Designing a minibinder for a type I restriction enzyme R protein domain

The binder covers a mostly helical surface, where a hydrophobic patch is bordered by tyrosines, serines and charged side chains. This surface belongs to the target, a type I restriction enzyme R protein N-terminal domain protein from the Terrabacteria group.

Target sequence: MVMTQNFRWDLSVNNRNGQRVLVVEVKRKINVSPEWAAKLRRNILSHGTFPNAQYFLMVFPDKFYLWSNAEADLEPREPTYTIDASPIFQPYFDRAGVTADQISEASLELIIASWLGEIIYSDQLPEKIDTTQHWLIESGLYAVSVGGRLEREAVA

Starting binder sequence: SFDELKDKILKIIEQIQKLEPPLPIDDFEKLIEDVKEKANKKNPDLIIILNILLEQYEEIKKKLEKLQ

A model of the two together, with the target as the first chain:
Amino acid sequence: MVMTQNFRWDLSVNNRNGQRVLVVEVKRKINVSPEWAAKLRRNILSHGTFPNAQYFLMVFPDKFYLWSNAEADLEPREPTYTIDASPIFQPYFDRAGVTADQISEASLELIIASWLGEIIYSDQLPEKIDTTQHWLIESGLYAVSVGGRLEREAVA
Amino acid sequence: SFDELKDKILKIIEQIQKLEPPLPIDDFEKLIEDVKEKANKKNPDLIIILNILLEQYEEIKKKLEKLQ
């Protein structure tokens, strides 16, 4: 039985064929090490309720960690990419008058959903994202997700 | 509820980005005005929502101009 009172918005991206290619987990913790993130991801996947996908994106207010080829492993492994979240999140923090340690998980989820929507629903990667977020192309994430669909995952 | 608002915003993002008719411009403008009235520094979540809605509204206006 789950005792939590909080509902969390889990987010995923399905490709044009309806196959899940990206899973996104959002956490309100800052200064998370790649080792801690790797252990958290393994624990999430080992419980069997979280959808399996080629990409796993873990979102914190200050950084993202991305795993490509993101099947469950026997051991924790470091993320494939470490990404500075500041170019994406800081404009929203500034306008709302909050810092990274004050932002709600709900707000982080909305920002990342809007940002992903710009990426997957457009005909072309926006110039600002193309020139500043090279990891999207280098990782292959953009190619598998463009033209797809954002989905909300149920959380018990 | 906040979950219902999030679901509505995600739907709006999809409709705007793919330009799926019917485009609910009047309902969208009413949502922006409602959120704008309630957004303040005591409720930063609503300020973030307002910024997202305004960005999507500008995208819809740009896309409609190209169709004309």
């Amino acid at each position: 039985m789950v005792m939590t009172q909080n509902f969390r918005w889990d987010l995923s991206v399905n490709n044009r064929n309806g196959q899940r290619v990206l899973v996104v987990e959002v956490k309100r913790k800052i200064n998370v090490s790649p080792e801690w993130a790797a252990k958290l991801r393994r624990n999430i996947l080992s419980h069997g309720t979280f959808p399996n996908a080629q990409y796993f994106l873990m979102v914190f207010p200050d950084k993202f960690y991305l795993w490509s080829n993101a099947e469950a492993d026997l051991e924790p492994r470091e993320p494939t990419y470490t990404i500075d979240a500041s170019p994406i999140f800081q404009p929203y923090f500034d306008r709302a008058g909050v810092t990274a340690d004050q932002i709600s998980e709900a707000s982080l989820e909305l920002i990342i959903a809007s940002w992903l929507g710009e990426i997957i629903y457009s005909d072309q990667l926006p110039e600002k994202i193309d020139t500043t977020q090279h990891w999207l192309i280098e990782s292959g994430l953009y190619a598998v997700s463009v033209g797809g669909r954002l989905e909300r995952e149920a959380v018990a | 509820s906040f979950d219902e608002l999030k679901d509505k915003i995600l739907k709006i993002i999809e409709q705007i980005q793919k330009l799926e008719p019917p485009l609910p411009i009047d309902d969208f403008e009413k949502l922006i005005e409602d959120v704008k009235e309630k957004a303040n520094k005591k409720n930063p979540d609503l300020i973030i929502i307002l910024n997202i809605l305004l960005e999507q509204y500008e995208e819809i206006k740009k896309k409609l101009e190209k169709l004309q």

The 68-residue binder lays helix 1 along target Leu110, Tyr121 and Arg152, and helix 3 along target Tyr92, Ala96 and Ile111. Each variant carries mutations in the best binder so far, called the reference. All structures and binding outcomes here are computational estimates, and none has been measured.

1. Problem: Should I expect D3A/Q17M/I52V to leave binding intact, or change it? Solution: Leave it about intact, by prediction, so the reference stays. Binder Ala3 trades a salt bridge with target Arg152 for contact with target Phe7, and binder Met17 still rests on target Tyr121. The smaller binder Val52 keeps target Tyr92 and Leu110 but no longer reaches Ile111 or Ser114. These changes may be minor, or may cancel.

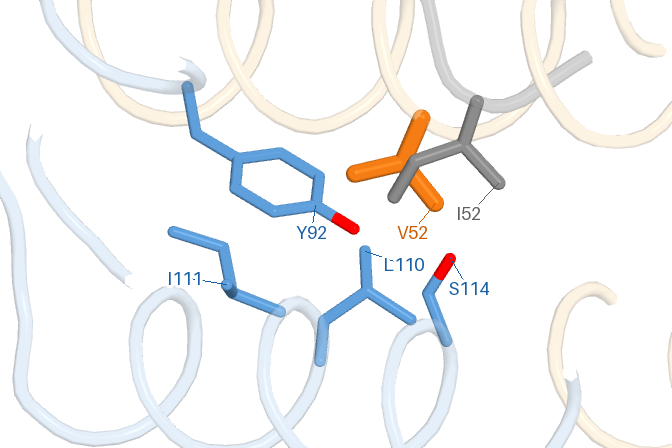
I52V beside target Tyr92, Leu110, Ile111 and Ser114, with the old side chain gray, the new one orange and target residues blue. In every panel, a dashed line is a polar contact in that particular model; the text goes by what most predictions agree on, which may be fewer bonds.

2. Problem: Judge the D3I/K18R/I52V variant: does binding drop? Solution: No, predicted binding climbs sharply, and this becomes the reference. Binder Ile3 exchanges the salt bridge for packing against target Trp9, while binder Val52 sits as in the previous variant. Binder Arg18 keeps target Tyr121 and also lies against target Arg149, as flat arginine groups can despite their like charge. Hydrogen bonds appear from binder Glu14 to target Tyr121 and from binder Gln17 to the target's Ser114 backbone. This comparison alone cannot credit any one mutation.

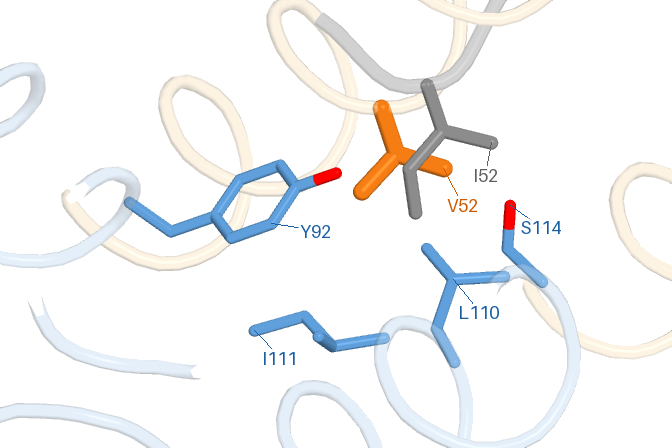
I52V with target Tyr92, Leu110, Ile111 and Ser114.

3. Problem: Should I prioritize L10W/P44Y/D45S when choosing binders to make? Solution: No, predicted binding falls steeply. In the reference, binder Leu10 touches target Leu110 and Arg152, binder Pro44 touches target Val98 and Ile103, and binder Asp45 hydrogen-bonds to target Ser104 and Ser107. The variant cannot be placed reliably, so added bulk and lost hydrogen bonds are only possible causes.

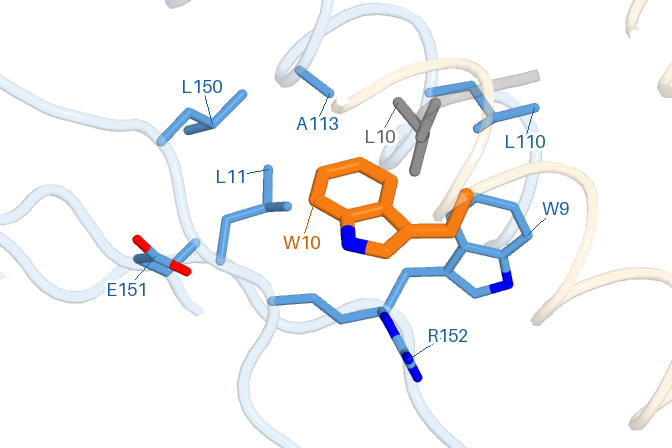
L10W among target residues including Trp9, Leu110 and Arg152.

4. Problem: Could you tell me whether F2G/R18F/Q56Y improves affinity? Solution: No, computed affinity drops greatly. Binder Gly2 loses target Ala106, and binder Phe18 keeps target Arg149 but loses Tyr121. On helix 3, binder Tyr56 merely leans on target Ser114, where glutamine hydrogen-bonds to both Ser114 and Glu118. The binder also shifts, and the blame cannot be divided.

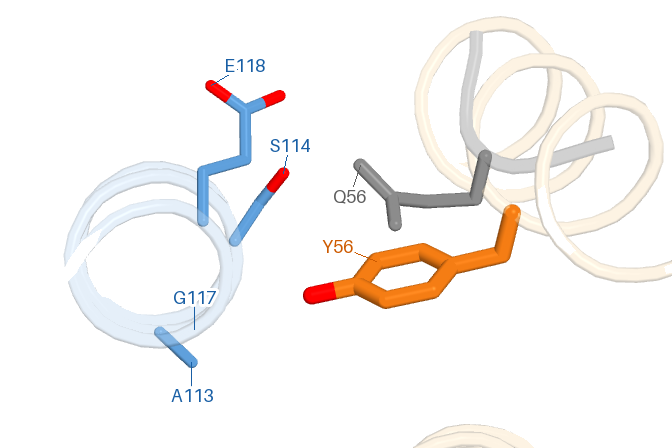
Q56Y with target Ala113, Ser114, Gly117 and Glu118.

5. Problem: Evaluate P44I: better binder, worse binder, or equivalent? Solution: A far worse binder, as modelled. Proline nestles against target Val98 and Ile103, whereas isoleucine finds no lasting partner and the binder docks differently. Proline's rigid ring may help position the start of helix 3.

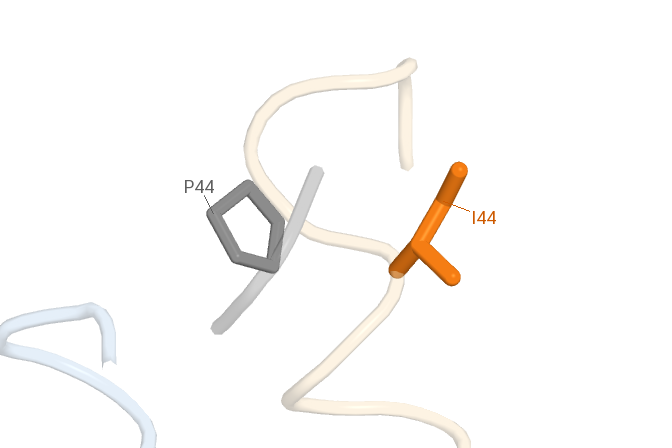
P44I, with the reference binder laid onto the variant's pose.

6. Problem: Should I expect V52Y to leave binding intact, or change it? Solution: Change it, for the worse, in the prediction. Tyrosine keeps target Leu110 but swaps Tyr92 for Ser114. The binder shifts, and its Glu14 and Gln17 lose their hydrogen bonds, suggesting that the ring is too bulky for this central site.

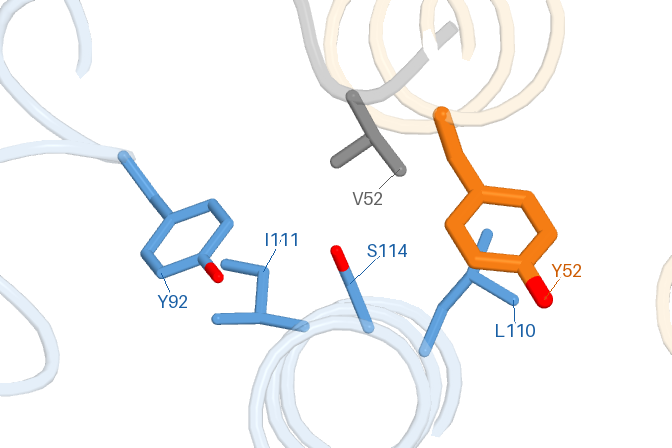
V52Y with target Tyr92, Leu110, Ile111 and Ser114.

7. Problem: Judge the Q17H variant: does binding drop? Solution: Yes, predicted binding drops sharply. Histidine still meets target Tyr121 but loses Gly117 and the hydrogen bond to the Ser114 backbone. Binder Glu14 also leaves target Tyr121. Glutamine's flexible amide probably reaches the backbone in a way the ring cannot.

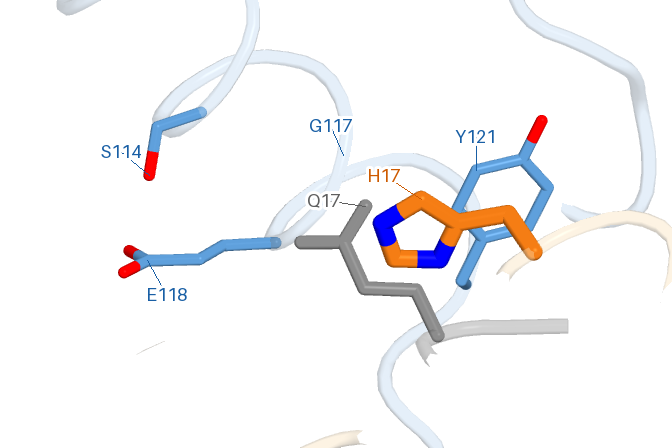
Q17H with target Ser114, Gly117, Glu118 and Tyr121.

8. Problem: Should I prioritize R18K? Solution: No, deprioritize it; computed binding falls a long way. Lysine stays beside target Arg149 but gives up target Tyr121. Since the charge is unchanged, arginine's broad, flat end seems to be what matters. This reversal isolates binder Arg18 as an important part of the reference.

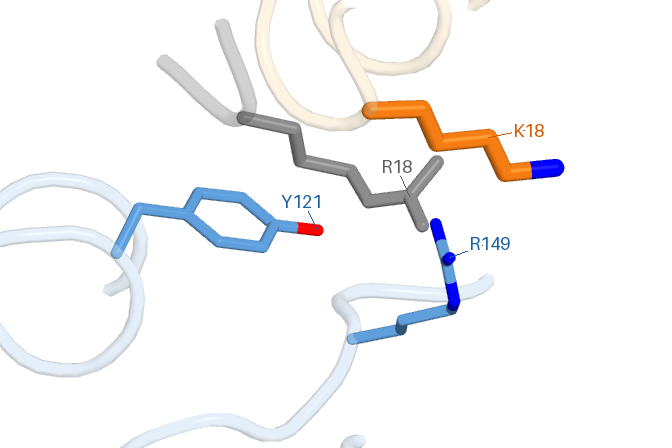
R18K with target Tyr121 and Arg149.

9. Problem: Could you tell me whether R18E/I48L/E59M improves affinity? Solution: No, predicted affinity drops heavily. Binder Glu18 gains a salt bridge with target Arg149, but both it and binder Glu14 lose target Tyr121. Binder Leu48 keeps target Ile111 while trading Tyr92, Ala96 and Ser107 for Phe93 and Ile103. Binder position 59 has little contact either way. An attractive new charge pair is not enough to carry this combination.

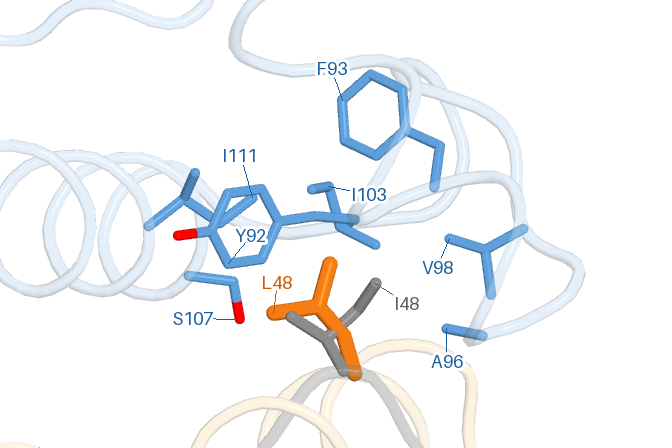
I48L among target residues including Tyr92, Phe93, Ile103 and Ile111.

10. Problem: Evaluate I47K: better, worse, or equivalent? Solution: Much worse, by prediction. Isoleucine covers target Ala96, whereas lysine moves to target Val98, and binder Glu14 and Gln17 lose their hydrogen bonds over on helix 1. A long, charged side chain may seat helix 3 poorly on this nonpolar spot.

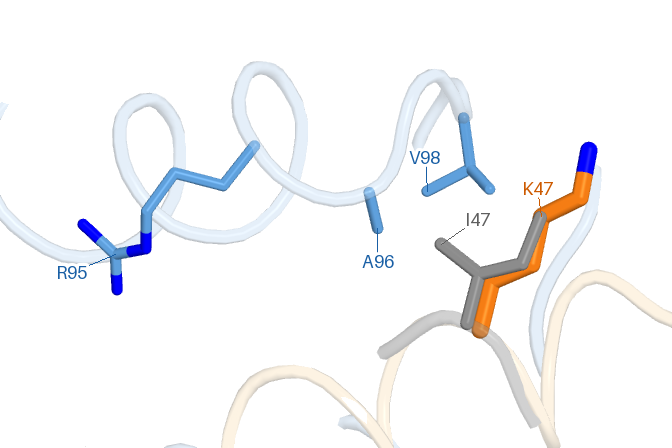
I47K with target Arg95, Ala96 and Val98.

11. Problem: Should I expect D45G to preserve binding, or change it? Solution: Change it, with a large predicted loss and no dependable bound arrangement. Glycine has no side chain to replace aspartate's hydrogen bonds to target Ser104 and Ser107. Those bonds likely anchor helix 3, though glycine may also loosen the helix itself.

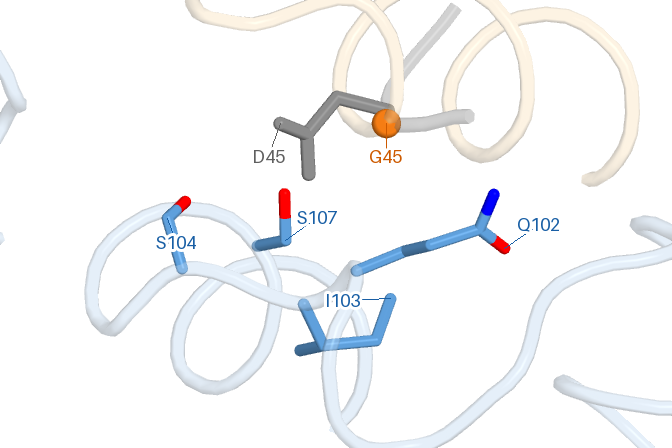
D45G with target Gln102, Ile103, Ser104 and Ser107.

12. Problem: Judge the I9F variant: does binding drop? Solution: Yes, modelled binding drops steeply. Phenylalanine touches target Leu110 as isoleucine does, but neighbouring binder Leu10 loses that residue, and binder Glu14 loses target Tyr121. The larger ring appears to disturb the fit of helix 1.

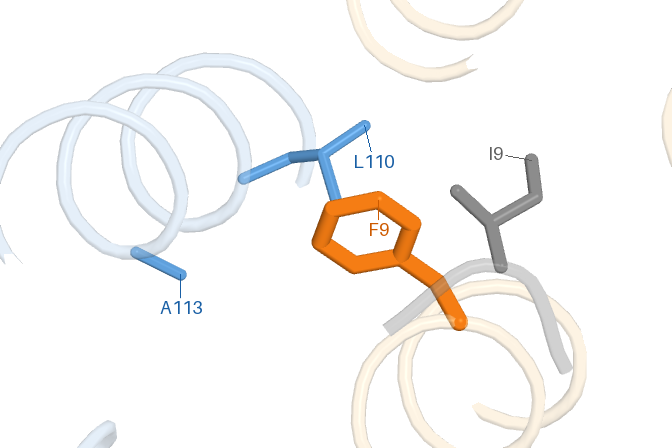
I9F with target Leu110 and Ala113.

13. Problem: Should I prioritize L10W/I47D/N51Y? Solution: No, binding is expected to fall greatly. Binder Trp10 leaves target Leu110 and spreads over a patch including Trp9, Leu11 and Ala113. Binder Asp47 puts a charge against target Ala96, and binder Tyr51 adds target Pro91 to Tyr92 and Arg95. The binder shifts and loses its Glu14 and Gln17 hydrogen bonds, so wider contact need not mean a better fit.

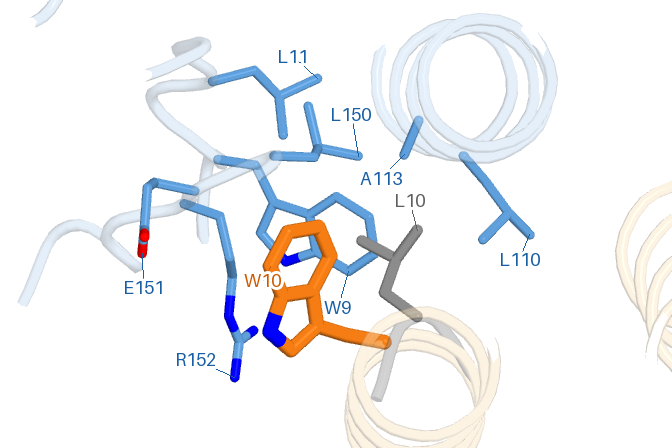
L10W among target residues including Trp9, Leu11, Leu110 and Ala113.

14. Problem: Could you tell me whether F2N/I49M/E55F improves affinity? Solution: No, computed affinity drops. Binder Asn2 lets go of target Ala106, while binder Met49 retains target Leu110. Binder Phe55 removes a negative charge near target Glu118, but sacrifices a hydrogen bond to target Tyr92 and a salt bridge with Arg95. Any of these mutations could contribute.

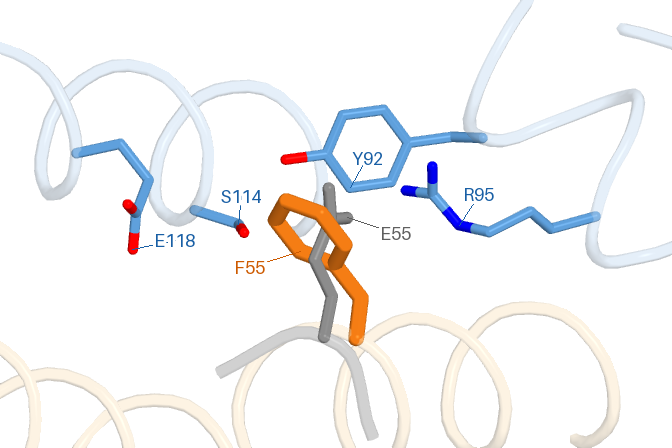
E55F with target Tyr92, Arg95, Ser114 and Glu118.

15. Problem: Evaluate I3E/D45L/I47V: better, worse, or equivalent? Solution: Far worse, as predicted, with no trustworthy placement from which to read contacts. Leucine cannot reproduce the side-chain hydrogen bonds of binder Asp45, which fits the D45G result. However, the binder isoleucines facing target Trp9 and Ala96 change too.

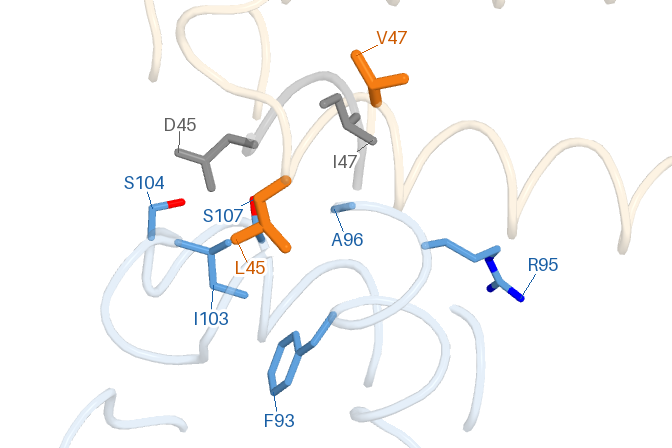
D45L/I47V laid onto the reference pose, near target Ala96, Ser104 and Ser107.

16. Problem: Should I expect I3D to leave binding intact, or change it? Solution: Change it, for the better, by prediction, and this becomes the reference. Aspartate leaves target Trp9 and only grazes Ala106, without regaining its original salt bridge. Elsewhere, binder Leu10 gains target Ala113 and binder Gln56 settles against target Glu118, while binder Asp45 loses its bond to the target's Ser104 backbone. These contacts do not clearly explain the gain.

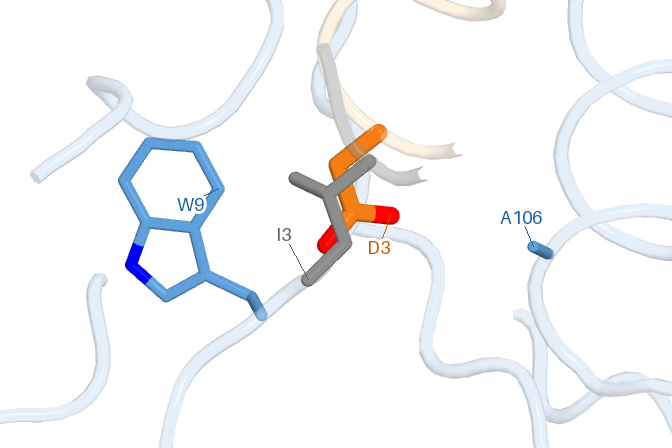
I3D with target Trp9 and Ala106.

The best design is variant 16, predicted to bind far better than the start. With binder Asp3 restored, it carries only K18R/I52V.

Final binder sequence: SFDELKDKILKIIEQIQRLEPPLPIDDFEKLIEDVKEKANKKNPDLIIILNVLLEQYEEIKKKLEKLQ

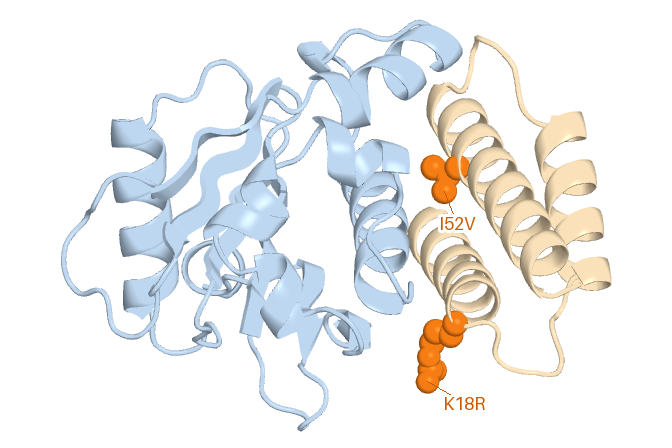
The final complex, with the target pale blue, the binder pale orange and the K18R/I52V side chains as orange spheres.

On helix 1, the predictions favor binder Arg18 and Gln17 around target Tyr121, with the glutamine bonded to the target's Ser114 backbone. Binder Glu14 is never mutated, but its hydrogen bond to target Tyr121 disappears in many poorer variants. Aliphatic binder Ile9 and Leu10 suit target Leu110, while binder position 3 does better with aspartate than isoleucine.

On helix 3, they favor binder Pro44 against target Val98, binder Asp45 between target Ser104 and Ser107, nonpolar binder Ile47 on target Ala96, and a compact hydrophobic residue at binder position 52. Binder Ile48 and Gln56 also look worth keeping, though they are changed only in combinations. The predictions argue against aromatic bulk at binder positions 9 and 52, charge at 47, and even seemingly mild substitutions such as Q17H and R18K.